Mutating a nanobody against a streptococcal PH domain-containing protein

A methionine, flexible and hydrophobic, lies in a strand of the target, a PH domain-containing protein from Streptococcus. A helical segment follows it in the chain, and several of the protein's loops are rich in polar and charged residues. The binder is a nanobody of 116 residues.

Target sequence: MKEQLKLAPKENQPVRKHRTVFTSTKGLIRKQKWVVLDIDEYGMTYRSKPGYKGEMFSSMYIVLQEIKIDERSFTLTIKKNDHEVYVIDLKKLDGDLWSNFQIIKEKITSFAGNKLRN

Starting nanobody: QLQLVESGGGLVQAGGSLRLSCTASGSQDNMGWFRQGPGKEREFVAVILGDSGYTYYVDSVKGRFTISRDNAKNTLYLQMNSLKSEDTAVYYCAAFNDGGLSFAYWGKGTRVTVSS

The predicted pose of the binder on its target:
């Protein structure tokens, strides 16, 4: 049954009022905009590059072991378990780097502060 | 096609107890409870992880609510004790694997009203 979770009918789905997406156009070949990071109050989705073969991670915060925010390198490190660690490079996001970093830091602290580590 | 059916909601006086149930039409890794109170946004209440059985609760219900599951019956429970008027909400069952809300199944909810 893995990876085949079907969405409930629309009348049952919650409205994702706090959804924030971060995109990039810095792909190697196509310069098409893609969603790197999609965050809401319950979880996040991450892709490292555009297309089918981009690294993909999607999870609720409650199942994560830890999150690290590194201001010096502008990275977000997500440890899902001992075998799954994702390093998200925030420098590749479209828009102002410092503004993006502050927004992401605020959102993660608000939604998943109990998972934050040094 | 996963279906989630909640039951057990109702009217209860403050200090009382209720037990909510959620029957799933198939097995799921992680299951949890969310609630939406009057004029409020939907909030997380509790989750039980399928692989570890580890549980998480929102602070406002710790010590009063207990989440549990019976895997043989594909049923999730929420035992709610020492109920307060602030617990008045529609309670939703949710089932999900490692994905976020975009991959979750949701029930239609069961209403809990706590009178003072």
């Amino acid at each position: 049954m893995k990876e085949q979770l079907k969405l409930a009918p629309k009348e049952n789905q919650p409205v994702r009022k706090h959804r924030t997406v971060f995109t990039s156009t810095k792909g190697l070949i196509r310069k098409q905009k893609w969603v790197v990071l999609d965050i809401d109050e319950y979880g996040m989705t991450y892709r490292s590059k555009p297309g089918y073969k981009g690294e993909m991670f999607s999870s609720m915060y409650i199942v994560l072991q830890e999150i690290k925010i590194d201001e010096r390198s502008f990275t977000l490190t997500i440890k899902k378990n001992d075998h799954e660690v994702y390093v998200i490079d925030l420098k590749k996001l479209d828009g102002d780097l410092w503004s993006n970093f502050q927004i992401i830091k605020e959102k993660i602290t608000s939604f998943a502060g109990n998972k934050l580590r040094n | 096609q996963l279906q989630l059916v909640e039951s057990g909601g109702g009217l209860v006086q403050a200090g009382g107890s209720l037990r909510l149930s959620c029957t799933a039409s198939g097995s799921q890794d992680n299951m949890g409870w969310f609630r939406q109170g009057p004029g409020k946004e939907r909030e997380f209440v509790a989750v039980i992880l399928g692989d570890s059985g580890y549980t998480y609760y929102v602070d406002s219900v710790k010590g009063r609510f207990t989440i549990s599951r019976d895997n043989a019956k594909n049923t999730l429970y929420l035992q709610m004790n020492s109920l307060k008027s602030e617990d008045t909400a529609v309670y939703y069952c949710a089932a999900f694997n490692d994905g976020g809300l975009s991959f979750a199944y949701w029930g239609k909810g069961t209403r809990v009203t706590v009178s003072s």

All structures and effects on binding described here come from computational prediction, and none from the laboratory. At each step a script mutates the best design so far, called the baseline. Residues belong to the nanobody unless assigned to the target, and numbering runs sequentially along each chain instead of following an antibody convention.

The D98N/G100L/F103N variant, modelled with the target, is seemingly a stronger binder than the starting design and becomes the baseline. The start cannot be placed reliably, whereas N98 now grazes target S58, L100 brushes target D38, T45 and S58, and N103 makes a backbone hydrogen bond to target K10. Leucine may offer the strands a surface that glycine lacks, but no single mutation can be credited.

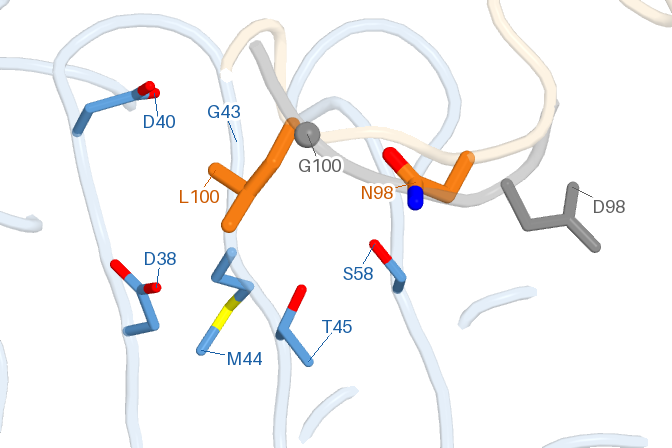
D98N/G100L near target D38, T45 and S58, with the old binder laid onto the new pose, old side chains in gray, new ones in orange and target residues in blue. Dashes in these pictures mark polar contacts in a single prediction; the text follows the consensus of the predictions, so the two can differ.

When L49F/Y56W/G99L is applied, binding should weaken sharply. In the baseline, L49 rests on target V63, Y56 covers target I62 and V63, and G99 has a backbone hydrogen bond to target S58. The variant has no dependable pose and is discarded. All three residues grow, so crowding is a plausible cause.

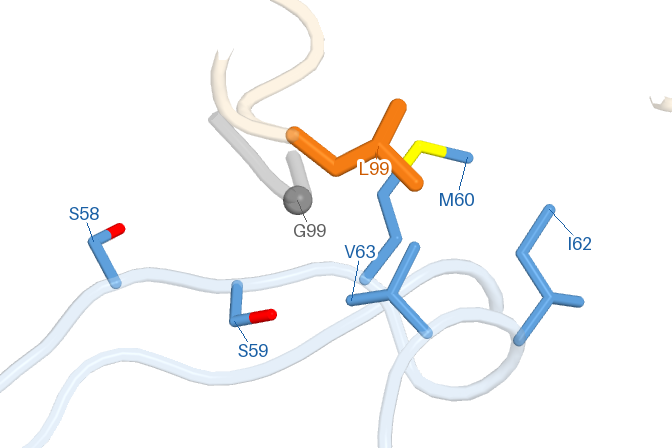
G99L beside target S58, S59 and M60.

Judged against the baseline, G99D/L101I/A104G confers improved predicted binding and is carried forward. D99 keeps the backbone bond to target S58. I101 retains the leucine's contact with target Y42 and adds target M60, perhaps because its different branching fits that hydrophobic pair. G104 gives up the alanine's backbone bond to target Q13, but S102 gains one, and nanobody E41 settles against target H18.

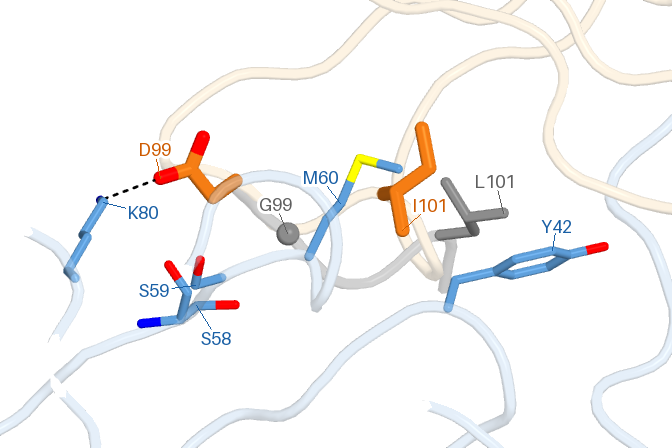
L101I/G99D among target Y42, S58, M60 and K80.

The computed affinity of D99G/I101L/N103Y comes out behind that of the baseline, which stands. G99 still bonds to target S58, but L101 loses target M60. Y103 trades a backbone bond to target K10 for packing against target R16 and R19 and a hydrogen bond to the latter. These new contacts apparently do not repay the combined losses.

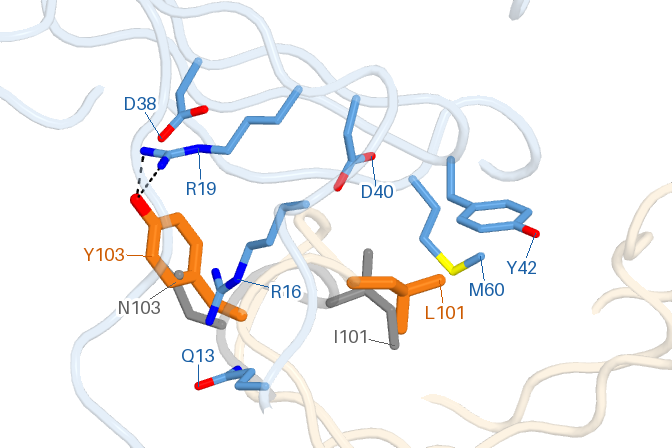
N103Y/I101L with target R16, R19, Y42 and M60.

If D51S/Y54S is engineered into the nanobody, the target is expected to find it a roughly unchanged partner, and the pair is not retained. Neither position touches the target consistently, before or after. Elsewhere, gains by D99 and L100 on target S58 and M60 seem to balance losses by I101 and S102.

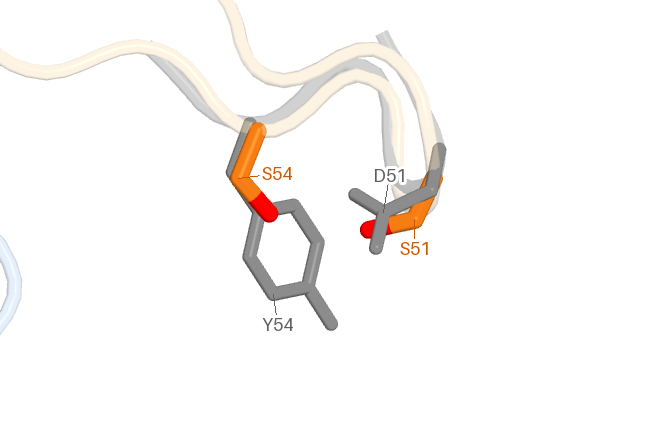
D51S/Y54S, with no target residue close enough to be drawn.

Modelled in the complex, F96N/N97E appears a far stronger binder and becomes the baseline. F96 lies against target M60, whereas N96 only skims target K10, and position 97 has no steady contact in either form. N98 now packs against target S58, and L100 against target S59 and M60, although I101 leaves target Y42 and S102 loses its bonds to target Q13 and R16. Removing the bulky ring may let the nanobody's long third binding loop settle along the strand, but a contribution from E97 cannot be excluded.

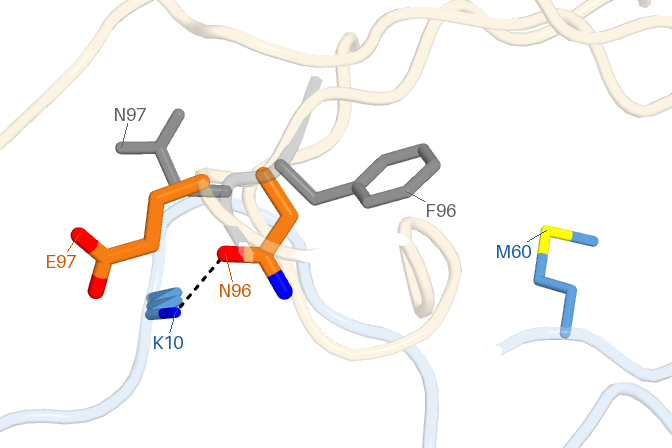
F96N/N97E with target K10 and M60.

With Y56H/N103S/Y105S applied, the hold on the target should loosen greatly. In the baseline, Y56 covers target I62 and V63, Y105 lies against target K10, and N103 now hydrogen-bonds to target R16, with a backbone bond to target Q13. The smaller replacements may fall short of these partners. No credible complex emerges, and the variant is dropped.

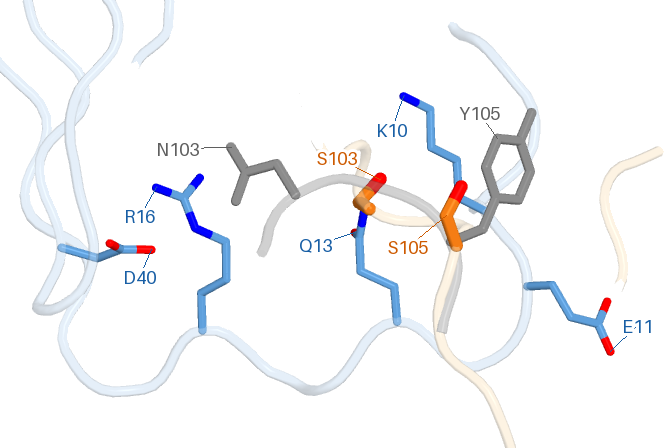
N103S/Y105S laid onto the baseline pose, near target K10, Q13 and R16.

Relative to the baseline, D99R/I101M/G104A confers much diminished predicted binding and is rejected. D99 pairs backbone to backbone with target S58 and M60 and forms a salt bridge with target K80, while I101 touches target M60 and G104 has a backbone bond to target Q13. The variant cannot be placed with confidence, possibly because arginine turns the attraction to the lysine into repulsion.

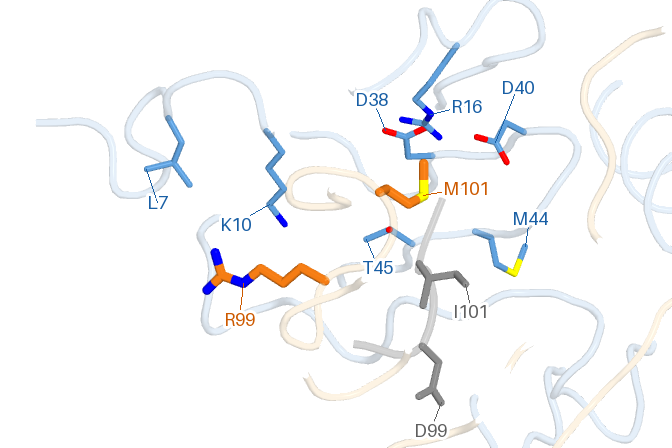
D99R/I101M laid onto the baseline pose, near target K10, R16, D38 and D40.

In predicted affinity, V47I/L49M/S102Y falls far behind the baseline and is set aside. I47 adds target M60 to the valine's faint contacts with target I62 and V63, and Y102 adds target R16 to the serine's contact with target Y42. M49, however, only grazes target V63, where leucine packs properly. That loss may matter, but the contacts do not readily explain so large a fall.

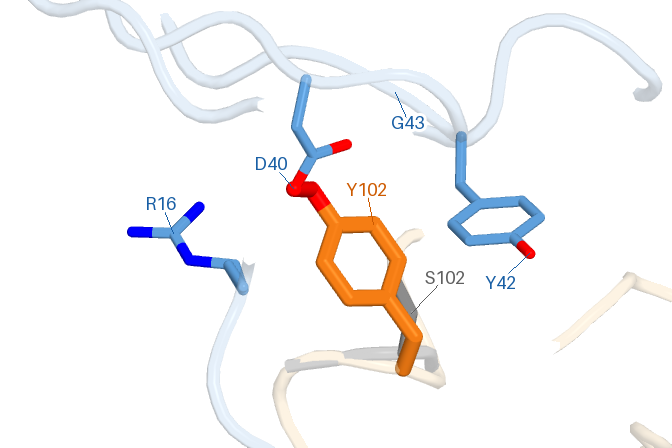
S102Y beside target R16, D40, Y42 and G43.

If L100Y/S102K/Y105D is introduced, the target should find the nanobody a much looser partner. L100 nestles against target G43, S58, S59 and M60, S102 against target Y42, and Y105 against target K10. The variant lacks a reliable pose and is not kept. Tyrosine may be too large for the leucine's niche, and neither new charged residue is likely to reproduce the old packing.

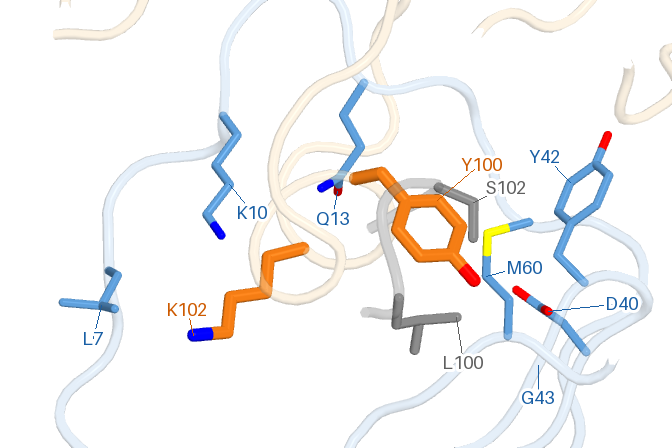
L100Y/S102K laid onto the baseline pose, near target Y42, G43 and M60.

The modelled D99T/N103Q/Y105H variant is seemingly a far weaker binder, so the baseline stays. Threonine lacks the charge that pairs D99 with target K80, glutamine lengthens a residue already bonded to target R16, and histidine offers target K10 a smaller ring. Any of these could explain why no convincing binding arrangement is found.

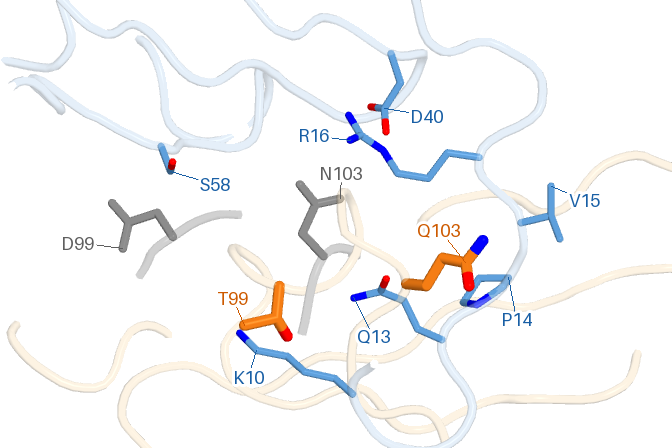
D99T/N103Q laid onto the baseline pose, near target Q13, R16 and S58.

When D99T/L100G/G104A is made, binding is expected to weaken severely. The mutations remove the acid facing target K80 and the leucine resting on the strands, and add a methyl group where the backbone bonds to target Q13. The variant has no trustworthy pose and is discarded, with the joint loss of charge and packing a likely cause.

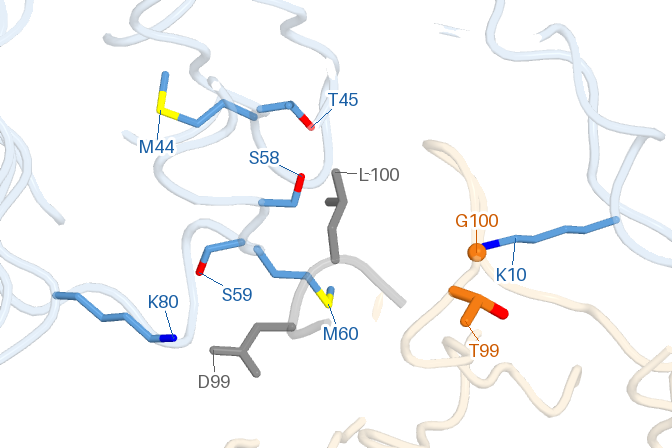
L100G/D99T laid onto the baseline pose, near target S58, M60 and K80.

Compared with the baseline, L49W/Y56F/D99S brings a large loss of predicted binding and is not adopted. Tryptophan may crowd target V63, where L49 fits. Phenylalanine keeps the ring that Y56 lays on target I62 and V63 but lacks its hydroxyl, and serine cannot form the salt bridge to target K80. The complex is too uncertain to separate these effects.

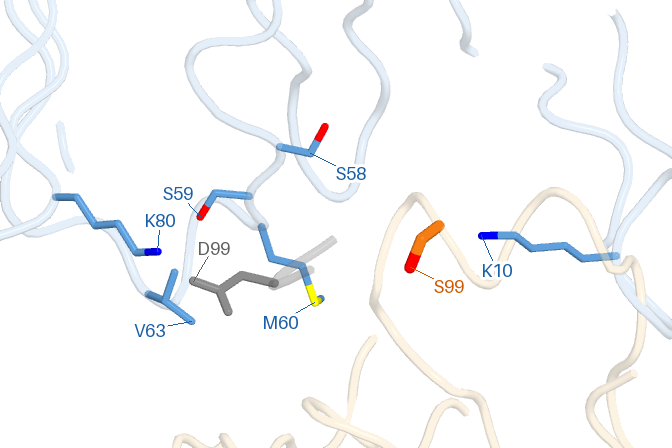
D99S laid onto the baseline pose, near target S58, S59, M60 and K80.

The computed affinity of L100G/N103Y trails the baseline by a wide margin. Glycine forfeits the leucine's packing around target M60, and tyrosine puts a large ring where asparagine bonds to target Q13 and R16. The nanobody finds no dependable position, perhaps because two of the loop's footholds are disturbed together, and the pair is dropped.

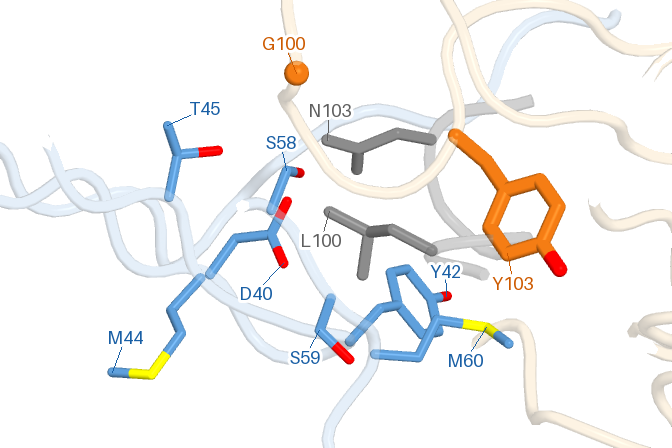
N103Y/L100G with target D40, Y42, S58 and M60.

Engineering in D99I/G104Q/Y105E is predicted to give the target a far looser partner, and the baseline is retained. Isoleucine cannot pair with target K80, and glutamine adds bulk at the backbone bond to target Q13. Glutamate could in principle attract target K10, but it sacrifices the ring that lies against that lysine. No reliable pose results.

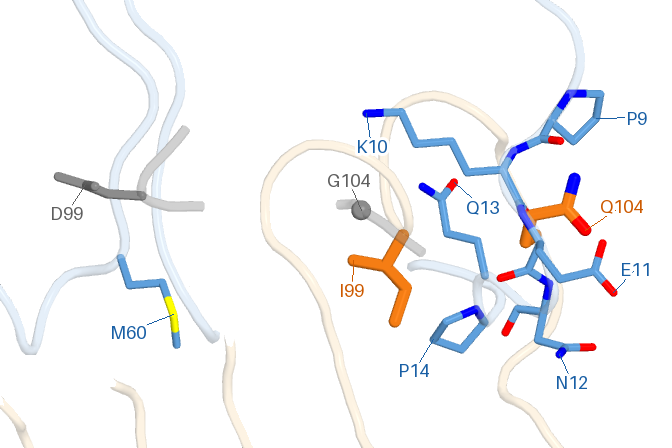
D99I/G104Q laid onto the baseline pose, near target K10, Q13 and M60.

As modelled, N96W/L100G/N103F looks a much weaker binder and is rejected. N96 only skims target K10, so it has little contact to lose, although tryptophan may obstruct the loop. The other mutations remove the leucine on the target's strands and the polar side chain near target R16, and the binding geometry becomes uncertain.

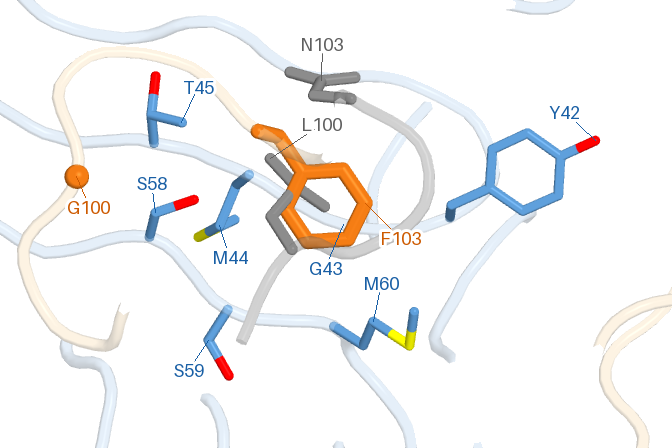
N103F/L100G with target Y42, G43, S58 and M60.

Once D99P/L100G/N103F is applied, binding should decline steeply. The same leucine and asparagine are lost, and proline lacks both the charge for target K80 and the backbone amide hydrogen that pairing with target S58 and M60 probably needs. The variant cannot be confidently positioned and is left behind.

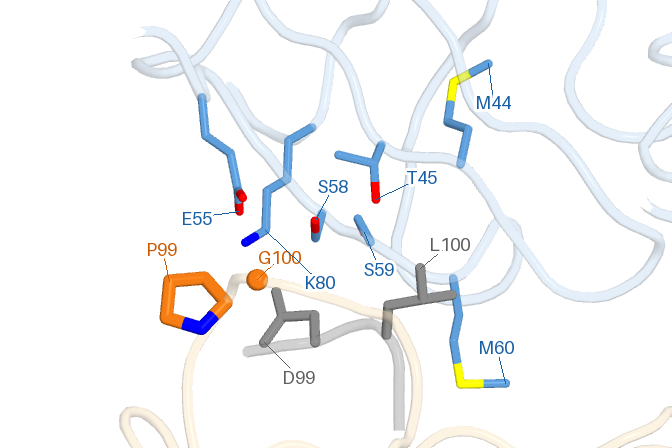
L100G/D99P laid onto the baseline pose, near target S58, M60 and K80.

Judged against the baseline, Y56F/N96P/D99T confers greatly diminished predicted binding and is not carried forward. F56 still covers target I62 and V63, while P96 loses the faint contact with target K10. T99 merely rests on target S58, without the backbone pairing or salt bridge. L100 slips off target S58 and S59, and L49 off target V63. New contacts from E97, I101 and S102 to target K10, Y42 and R16, respectively, apparently cannot make up for these losses.

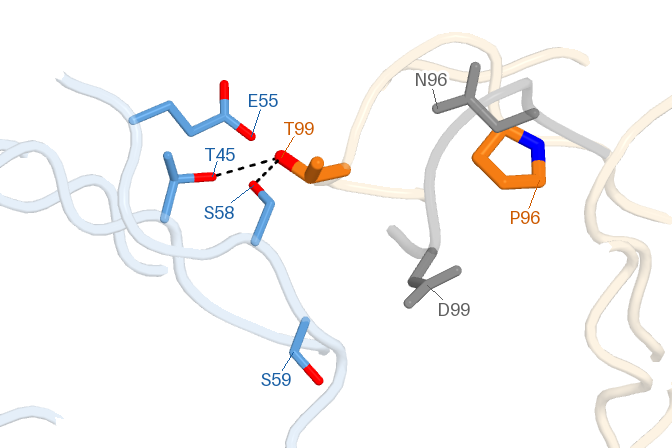
D99T/N96P near target T45, E55, S58 and S59, with the old binder laid onto the new pose.

The best design is therefore the product of the sixth step, carrying F96N/N97E/D98N/G99D/G100L/L101I/F103N/A104G. It is predicted to bind far better than the start, through a confidently modelled interface.

Final nanobody: QLQLVESGGGLVQAGGSLRLSCTASGSQDNMGWFRQGPGKEREFVAVILGDSGYTYYVDSVKGRFTISRDNAKNTLYLQMNSLKSEDTAVYYCAANENDLISNGYWGKGTRVTVSS

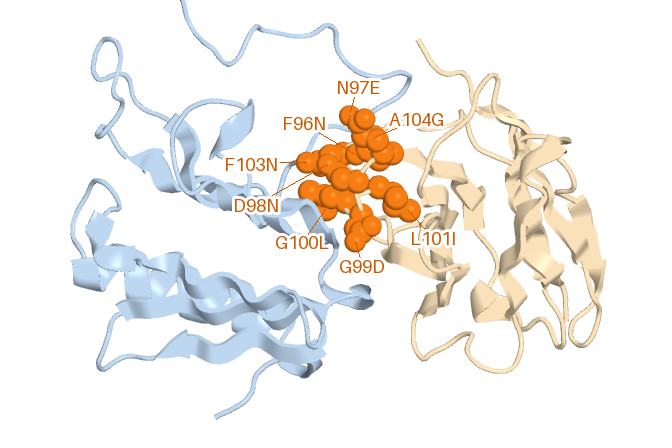
The whole final complex, with the target in pale blue, the nanobody in pale orange and side chains that differ from the start as orange spheres.

The predictions favor a binder that lays its loop along the target strand from S58 to M60. Aspartate at position 99 combines backbone pairing with a salt bridge to target K80, and medium-sized aliphatic side chains, L100 and I101, pack against target M60. Around them, F34 and F44 cover target Y42 and M60, while L49 and Y56 supply hydrophobic surface for the helix at target I62 and V63.

Toward the target's loops, the favored design has compact residues followed by aromatic ones. S102 touches target Y42, N103 bonds to target R16, and both N103 and G104 make backbone bonds to target Q13. Y105 lies on target K10, and W106 pairs with the backbone of target E11 while covering target N12 to P14. The polar pair N96 and E97 is preferred to the original phenylalanine and asparagine despite making little direct contact, and positions 51 and 54 tolerate serine.

Once this arrangement is in place, the predictions argue against removing the acid at 99, exchanging L100 for glycine or tyrosine, or replacing L49, Y56, N103, G104 or Y105. Each of these mutations is tested only in company with others, so the evidence for the arrangement as a whole is firmer than that for any one residue.